The target was a DUF4258 domain-containing protein from Maricaulaceae, possibly represented here by a single domain. The site ran from a helix ending at a threonine, through an acidic stretch, onto neighbouring strands and an arginine-rich loop.

Target sequence: MKLRLTAHAAERIGARGISTDQIKAALTDPDWTTPDPEDPVLVRYYKAMPVPDGRVLRVVARRESGEHAIVTAFFDRGARRGRSE

Starting nanobody (VHH): EVQLVESGGGLVQTGDSLRLSCAASGSGFRYLVMAWFRQAPGKQRELVARVLPFDMTTYADFAKVRFTISRDTAKQTVYLQMSSLRPEDTAVYYCAVKGRRGRYWGQGTQVTVSS

Backbone model:
């Protein structure tokens, strides 16, 4: 899998303690996905990570020239995995 | 919620090809995470192939050479093209989609490969 990040995005994501492996996990095996509400070429990939409270990683990406261009990644406190009823 | 309807299963011989179809209802089809799983008698359900946003695909190791997953957005359908079928491919094949509330499953379609 090919990823493209700007130096700025890579620095900010790294400062948040998010690894490339976590980004790849969200892109290849997300728990759910949505379109970005402001930019329809972007997709939000959500994955609950193995942490005590199950925080959800959001990766925002588009496809560009055969790669995933990573716009941002962060733990989204407002994202909660739904339950089947 | 998305409804899933599988079709295309049946009895075939070793070496045959077969195409499974999964019709999906609802909006946002192109960004859905959809997959084929299979379950043989007495075994756990296992991933076969997955189609992701931007039509990216991933495959289980056993499927990588012989099976192809694809998505037709105009028909809102996901396909599993299976070739060089073997008796060990005998299973119920399930279409699945990942939503925020968890994974949703179709009813399954039986594939039986005779020697």
């Amino acid at each position: 899998m090919k990823l493209r990040l700007t130096a700025h995005a890579a620095e900010r994501i790294g400062a948040r303690g998010i690894s490339t492996d976590q980004i790849k996990a969200a892109l290849t095996d997300p728990d759910w996905t949505t379109p970005d509400p402001e930019d329809p070429v972007l997709v939000r990939y959500y994955k609950a990570m193995p942490v005590p409270d199950g925080r959800v990683l959001r990766v925002v990406a588009r496809r560009e020239s055969g790669e995933h261009a990573i716009v941002t990644a962060f733990f989204d406190r407002g994202a909660r995995r739904g339950r089947s009823e | 919620e998305v409804q899933l309807v599988e079709s295309g299963g049946g009895l075939v011989q070793t070496g045959d090809s077969l195409r499974l179809s999964c019709a999906a209802s609802g909006s946002g089809f192109r960004y859905l995470v959809m997959a084929w799983f299979r379950q043989a008698p007495g075994k756990q359900r296992e991933l076969v192939a997955r189609v992701l946003p931007f039509d990216m695909t991933t495959y289980a190791d056993f499927a990588k050479v012989r099976f192809t997953i694809s998505r037709d957005t105009a028909k809102q359908t996901v396909y599993l093209q299976m070739s060089s079928l073997r008796p060990e491919d005998t299973a119920v094949y399930y279409c699945a989609v990942k939503g925020r509330r968890g994974r949703y499953w179709g009813q399954g379609t039986q594939v039986t490969v005779s020697s």

Residues were numbered sequentially along each chain, without an antibody scheme. All structures and outcomes were model predictions, and experiments might show different effects.

Initially, the binder's CDR1 lay along target Thr33 to Pro35. CDR2 reached from target Thr28 to Val43, Tyr45 and Arg63, while CDR3 met target Asp29 to Trp32, Arg80 and Gly82. Each step made substitutions in the running best and was compared with it.

## Step 1

M56F/G99K replaced CDR2 Met56, which lay against target Arg63 and His68, and CDR3 Gly99, which grazed target Asp31 and Trp32. Predicted affinity was higher, and the variant became the running best. Phe56 kept both contacts and added target Gly66 and Glu67, while binder Phe54 gained a backbone hydrogen bond to Arg63. Lys99 remained peripheral, so the ring's broader coverage was the likelier cause.

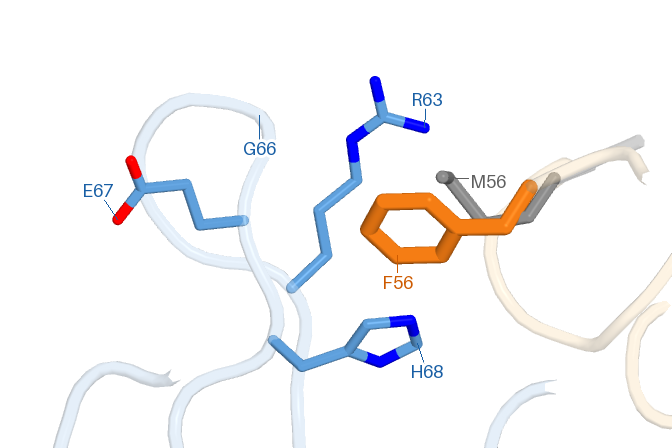
M56F (old side chain gray, new orange) beside target Arg63, Gly66, Glu67 and His68 (blue). Here and below, any dashes link polar atoms that lie close in one sampled model; the text goes by what most predictions agree on, which may be fewer bonds.

## Step 2

G28E/T58N changed CDR1 Gly28, which had no lasting target contact, and CDR2 Thr58, which rested on target Thr28. The variant ranked higher and was carried forward. Glu28 stayed off the interface, but Asn58 hydrogen-bonded to the backbone of target Thr28, suggesting that an amide suited this helix end.

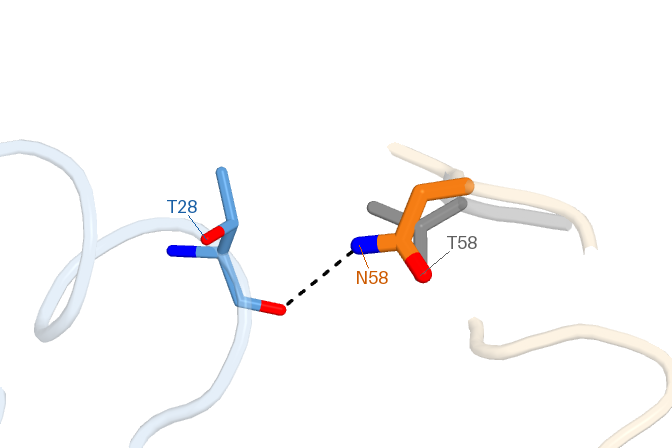
T58N beside target Thr28.

## Step 3

In Y31Q/L52F, CDR1 Tyr31 had made a backbone hydrogen bond to target Thr33 and touched Pro35, and CDR2 Leu52 had packed against target Thr28 and Pro30. The variant scored far below the running best. It could not be placed reliably on the target. A rigid ring may have crowded the leucine's space, though either substitution could have been responsible.

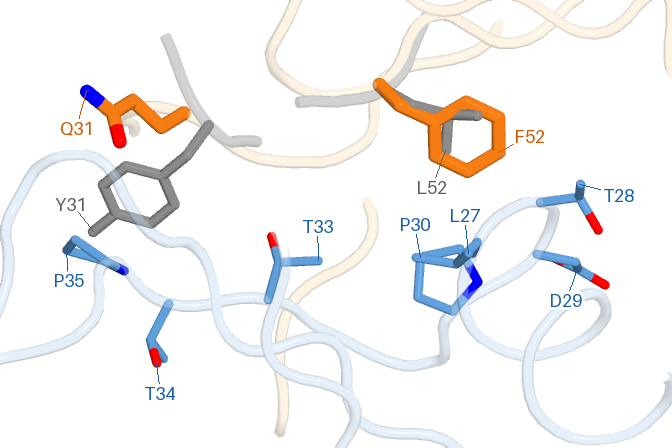
Y31Q/L52F overlaid on the earlier pose, near target Thr28, Pro30, Thr33 and Pro35.

## Step 4

R50T/F56T exchanged CDR2 Arg50, salt-bridged to target Asp29, and Phe56, which covered target Arg63 and Gly66 to His68. The modelled interface deteriorated sharply. Thr50 had no stable partner, and Thr56 made only a hydrogen bond to Arg63. The short side chains probably replaced neither the charge pair nor the ring's surface.

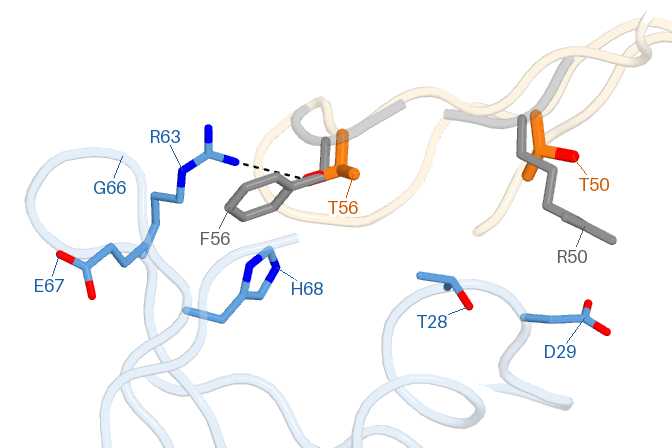
R50T/F56T with target Asp29, Arg63 and His68.

## Step 5

F56Y/K98R altered the same ring and CDR3 Lys98, which formed salt bridges with target Asp29 and Asp31 and a hydrogen bond to the Pro30 backbone. Predicted affinity was much lower. Tyr56 bonded to the backbone of target Gly66 and Glu67 but left Arg63, and Arg98 lost the Asp31 bridge. These modest shifts did not readily explain so large a drop.

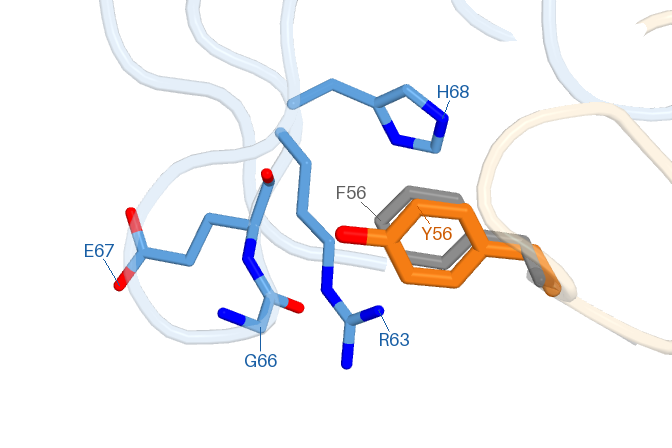
F56Y among target Arg63, Gly66, Glu67 and His68.

## Step 6

F56M/N58I substituted Phe56, still over target Arg63 to His68, and Asn58, bonded to the target Thr28 backbone. This pair was expected to hurt binding. Met56 touched only target Met1 and His68, Ile58 merely rested against Thr28, and binder Phe54 and Arg100 each lost a backbone hydrogen bond. Reduced coverage and lost polar contacts plausibly both contributed.

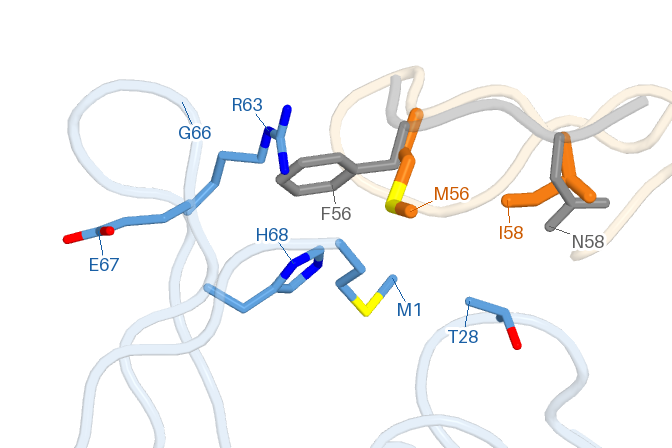
F56M/N58I with target Met1, Thr28, Arg63 and His68.

## Step 7

CDR2 Pro53 sat against target Thr33, Val43 and Tyr45, and Phe56 against target Arg63 and its neighbours, before P53Y/F56K. The variant ranked far lower. No dependable pose emerged. Tyrosine may have been too large for the proline's niche, and lysine may have been repelled by Arg63.

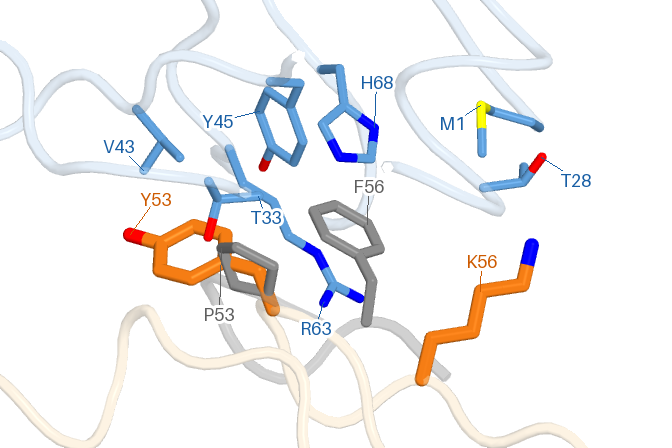
P53Y/F56K near target Thr33, Val43, Tyr45 and Arg63.

## Step 8

P53G/F54Y changed that proline and adjacent Phe54, which contacted target Val41, Val43, Arg62 and Arg63. The result fell far below the running best in predicted affinity, and its placement was uncertain. Glycine may have loosened CDR2, while the added hydroxyl may have fitted poorly beside the valines.

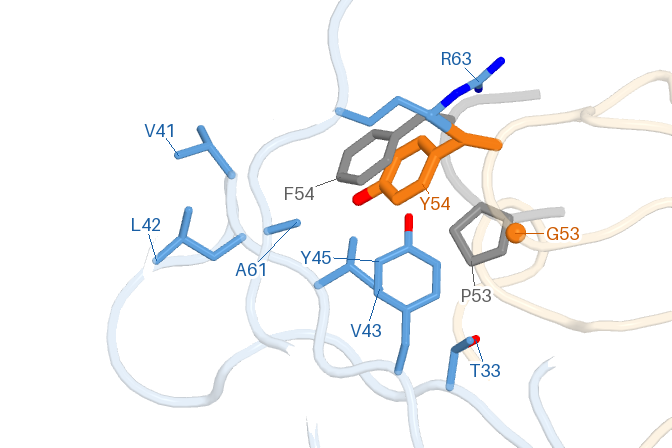
P53G/F54Y near target Thr33, Val41, Val43 and Arg63.

## Step 9

P53V/R100G again replaced Pro53 on the target's strands, together with CDR3 Arg100, which lay on target Trp32 and hydrogen-bonded to the backbone of Arg80 and Gly82. Predicted affinity was far lower. The model gave no trustworthy complex, perhaps because both the proline's rigidity and the arginine's reach were gone.

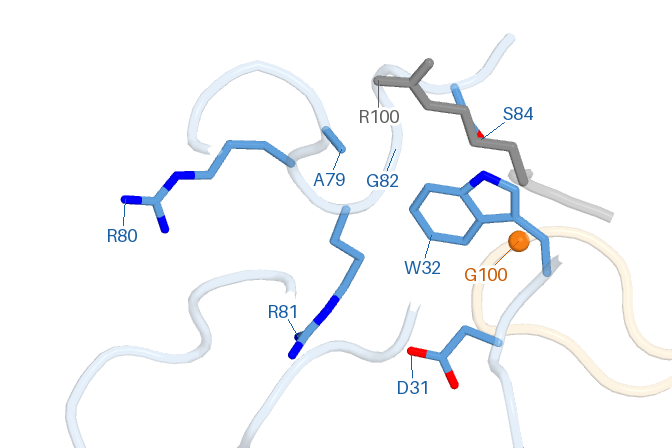
R100G near target Trp32, Arg80 and Gly82.

## Step 10

F54I/N58R involved Phe54, lying between target Val41, Val43 and Arg63, and Asn58, bonded to target Thr28. The variant scored far below the running best and had no convincing pose. Branched isoleucine may have filled the flat ring's space poorly, and arginine may have been too long for the helix end.

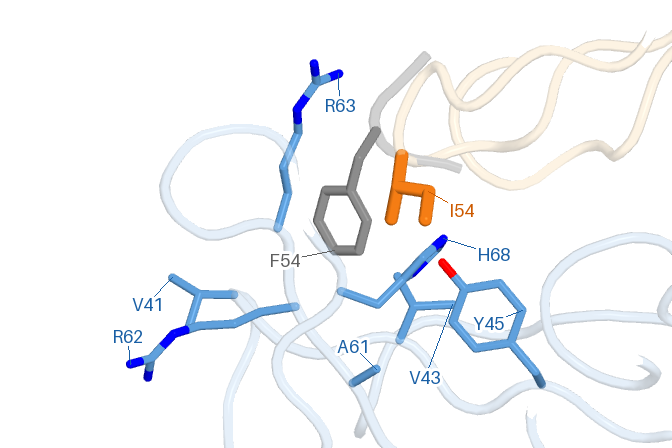
F54I overlaid on the earlier pose, near target Val41, Val43 and Arg63.

## Step 11

Y31Q/K98N replaced Tyr31, beside target Thr33 and Pro35, and Lys98, paired with target Asp29 and Asp31. The modelled interface improved, giving a new running best. Gln31 kept the Thr33 backbone bond and now touched target Val43. Asn98 gave up the salt bridges but bonded to the backbone of target Pro30 and Asp31, so well-placed neutral bonds apparently sufficed. Tolerance of Gln31 here also pointed to L52F as the difficulty in step 3.

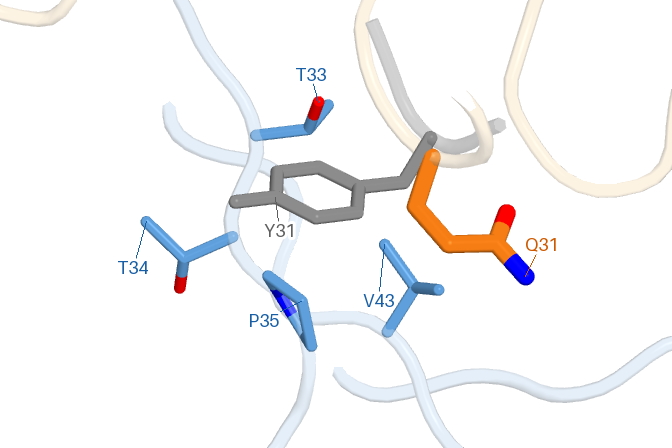
Y31Q near target Thr33, Pro35 and Val43.

## Step 12

N58T/N98K restored the starting residues in place of asparagines that bonded to the target backbone at Thr28 and at Pro30 and Asp31, respectively. The variant ranked lower. Thr58 made no persistent contact, and Lys98 regained the Asp29 bridge and kept the Pro30 bond but lost that to Asp31. The charge pair apparently did not compensate for the amide bonds.

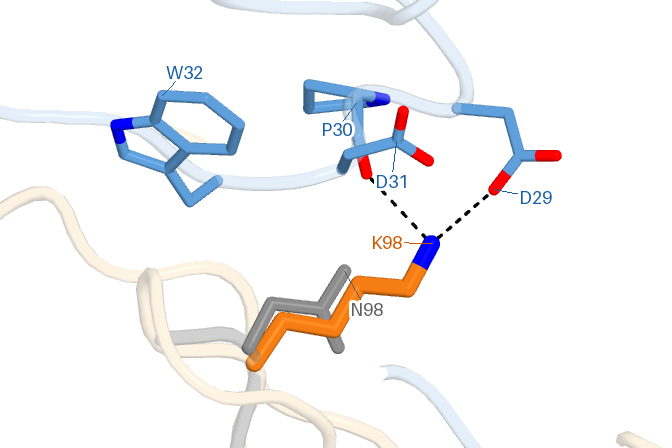
N98K beside target Asp29, Pro30 and Asp31.

## Step 13

F54W/N98S changed Phe54, whose contacts now included target Ala61, and Asn98, bonded to target Pro30 and Asp31. The substitutions were expected to hurt considerably. Trp54 lost target Val41 and the Arg63 backbone bond, while Ser98 only brushed target Asp31 and Trp32. Tryptophan was probably too bulky and serine too short.

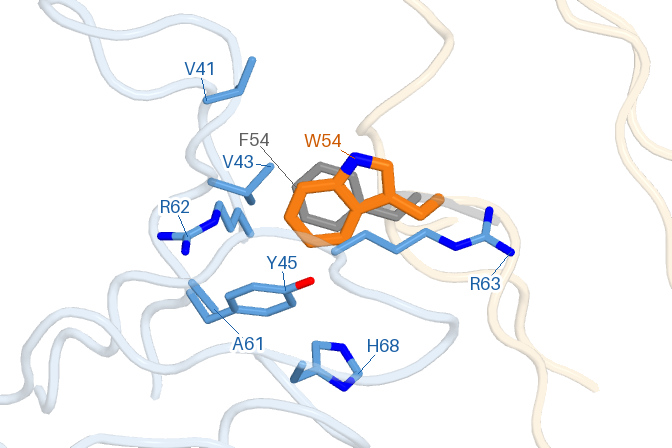
F54W among target Val41, Val43, Ala61 and Arg63.

## Step 14

F54L/K99G replaced Phe54, spanning target Val41, Val43 and Ala61 to Arg63, and Lys99, which skimmed target Asp31 and Trp32. Predicted affinity was markedly lower. Leu54 kept the Arg63 bond but missed Val41 and Ala61, and binder Gln31 lost Val43. Gly99 remained marginal, so underfilling at position 54 seemed likelier, although glycine could also have loosened CDR3.

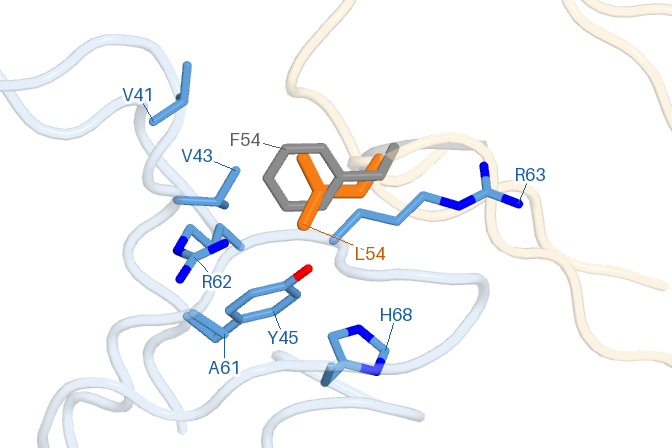
F54L among target Val41, Val43, Ala61 and Arg63.

## Step 15

Before L52A/F54W, Leu52 lay on target Thr28 and Pro30, and Phe54 occupied the patch around target Val43. The modelled interface deteriorated greatly. Ala52 reached only Pro30, Trp54 left the valines and hydrogen-bonded to target Tyr45, and binder Phe56 shifted from Arg63 toward target Met1 and Thr28. Shrinking one side chain while enlarging another seemed to reseat CDR2.

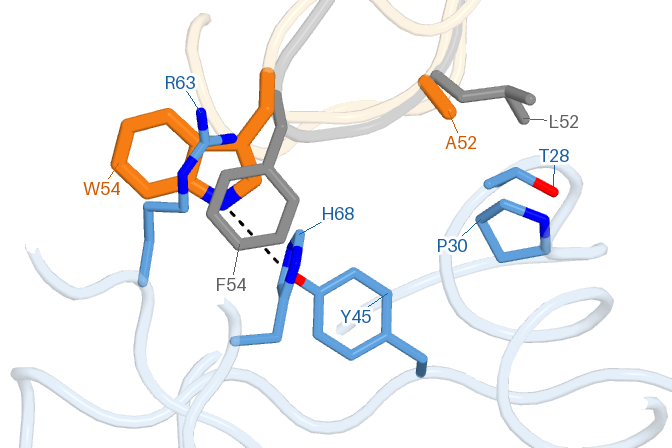
L52A/F54W, with the old binder overlaid on the new pose, near target Thr28, Pro30, Tyr45 and Arg63.

## Step 16

R50H/N58V substituted Arg50, paired with target Asp29, and Asn58, bonded to target Thr28. The variant ranked far lower. Both new residues made only glancing contact. Histidine, shorter and mostly neutral, was presumably a poor partner for the aspartate, and valine's side chain could not donate a hydrogen bond.

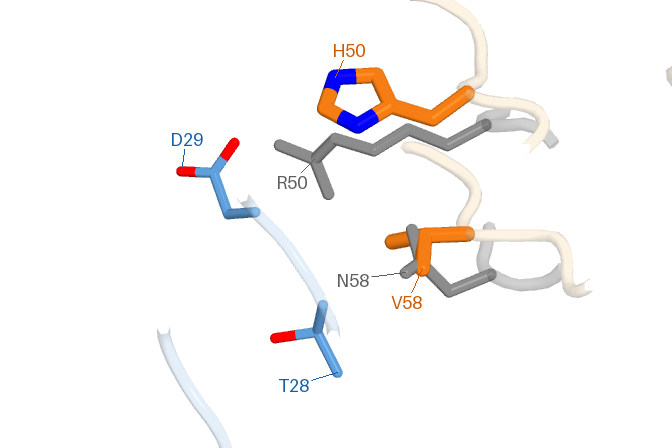
R50H/N58V beside target Thr28 and Asp29.

## Step 17

V33P/L52Y changed CDR1 Val33 and Leu52, both of which touched target Pro30, with Leu52 also meeting Thr28. The variant scored far below the running best. Its binding mode was unresolved, as with the earlier aromatic at position 52. Crowding was again plausible, though proline could also have distorted the binder's backbone.

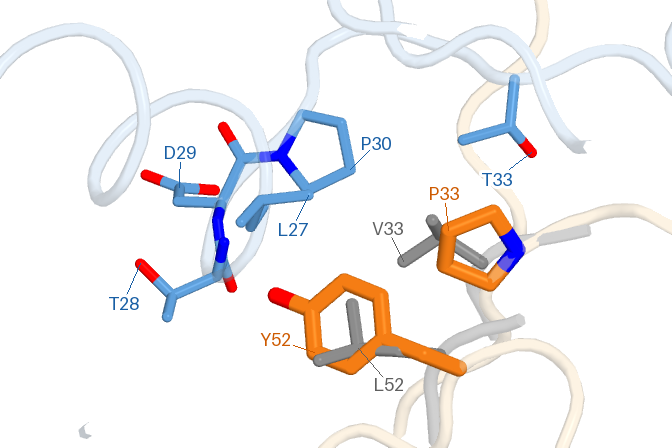
V33P/L52Y overlaid on the earlier pose, near target Thr28, Pro30 and Thr33.

## Step 18

F54L/N98Q altered Phe54, on the target's valine patch, and Asn98, bonded to target Pro30 and Asp31. The pair was expected to hurt binding severely. Leu54 again missed target Val41 and Ala61, and Gln98 bonded only to Asp31. The recurring loss suggested that leucine was too small, while the longer amide may have been misaligned.

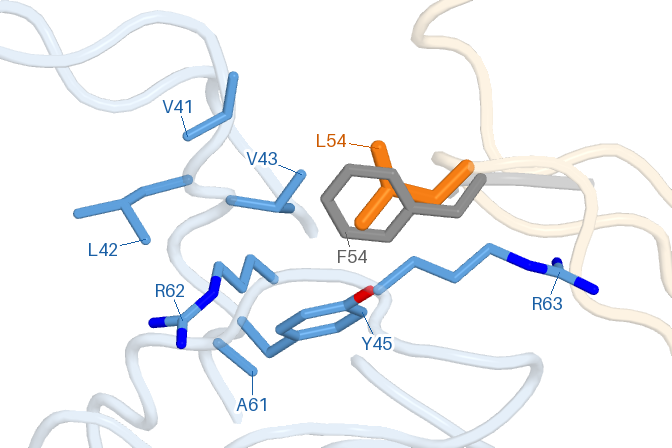
F54L near target Val41, Val43, Ala61 and Arg63.

## Step 19

Q31R/D55Y replaced Gln31, in contact with target Thr33 and Val43, and CDR2 Asp55, at the fringe of target Arg63. Predicted affinity was lower. Arg31 kept its contacts and added target Pro35 and a bond to the Pro40 backbone, Tyr55 stayed peripheral, and binder Phe54 lost Val41. The contacts left the result largely unexplained, though removing a negative charge near Arg63 may have mattered.

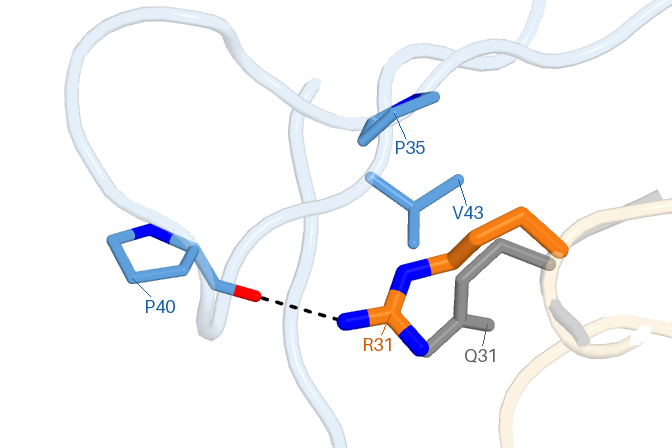
Q31R near target Pro35, Pro40 and Val43.

## Final design

The overall best came from step 11 and carried G28E/Y31Q/M56F/T58N/K98N/G99K. It ranked far higher than the starting nanobody, with a confidently predicted interface.

Final sequence: EVQLVESGGGLVQTGDSLRLSCAASGSEFRQLVMAWFRQAPGKQRELVARVLPFDFTNYADFAKVRFTISRDTAKQTVYLQMSSLRPEDTAVYYCAVNKRRGRYWGQGTQVTVSS

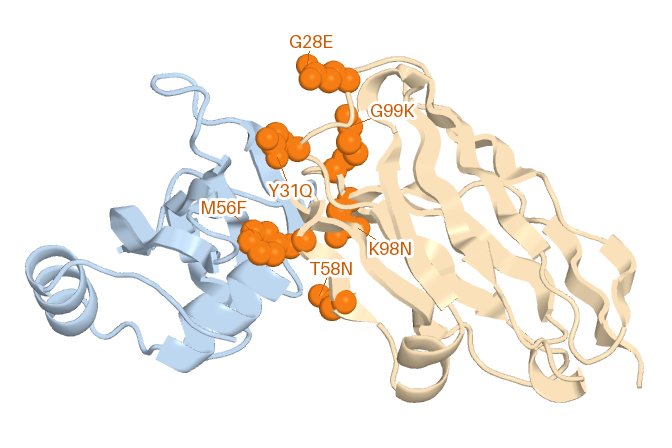
The final complex, with the target pale blue, the binder pale orange and side chains differing from the start as orange spheres.

Because substitutions came in pairs, individual preferences remained inferences. The predictions favored a closely fitted hydrophobic CDR2: Leu52 on target Thr28 and Pro30, Pro53 against target Thr33, Val43 and Tyr45, Phe54 between target Val41 and Arg63, and Phe56 over target Arg63 and Gly66 to His68.

Around this core, they favored a long cation at binder position 50 for target Asp29, and short amides at 58 and 98 for the target backbone at Thr28, Pro30 and Asp31. Binder Gln31 maintained the backbone bond to target Thr33, and Arg100 linked target Trp32 to the Gly78 to Arg80 loop.

The predictions argued against aromatics or alanine at binder position 52, replacing Pro53 or either phenylalanine, shortening Arg50, and exchanging the asparagines for residues that lost their bonds to the target backbone.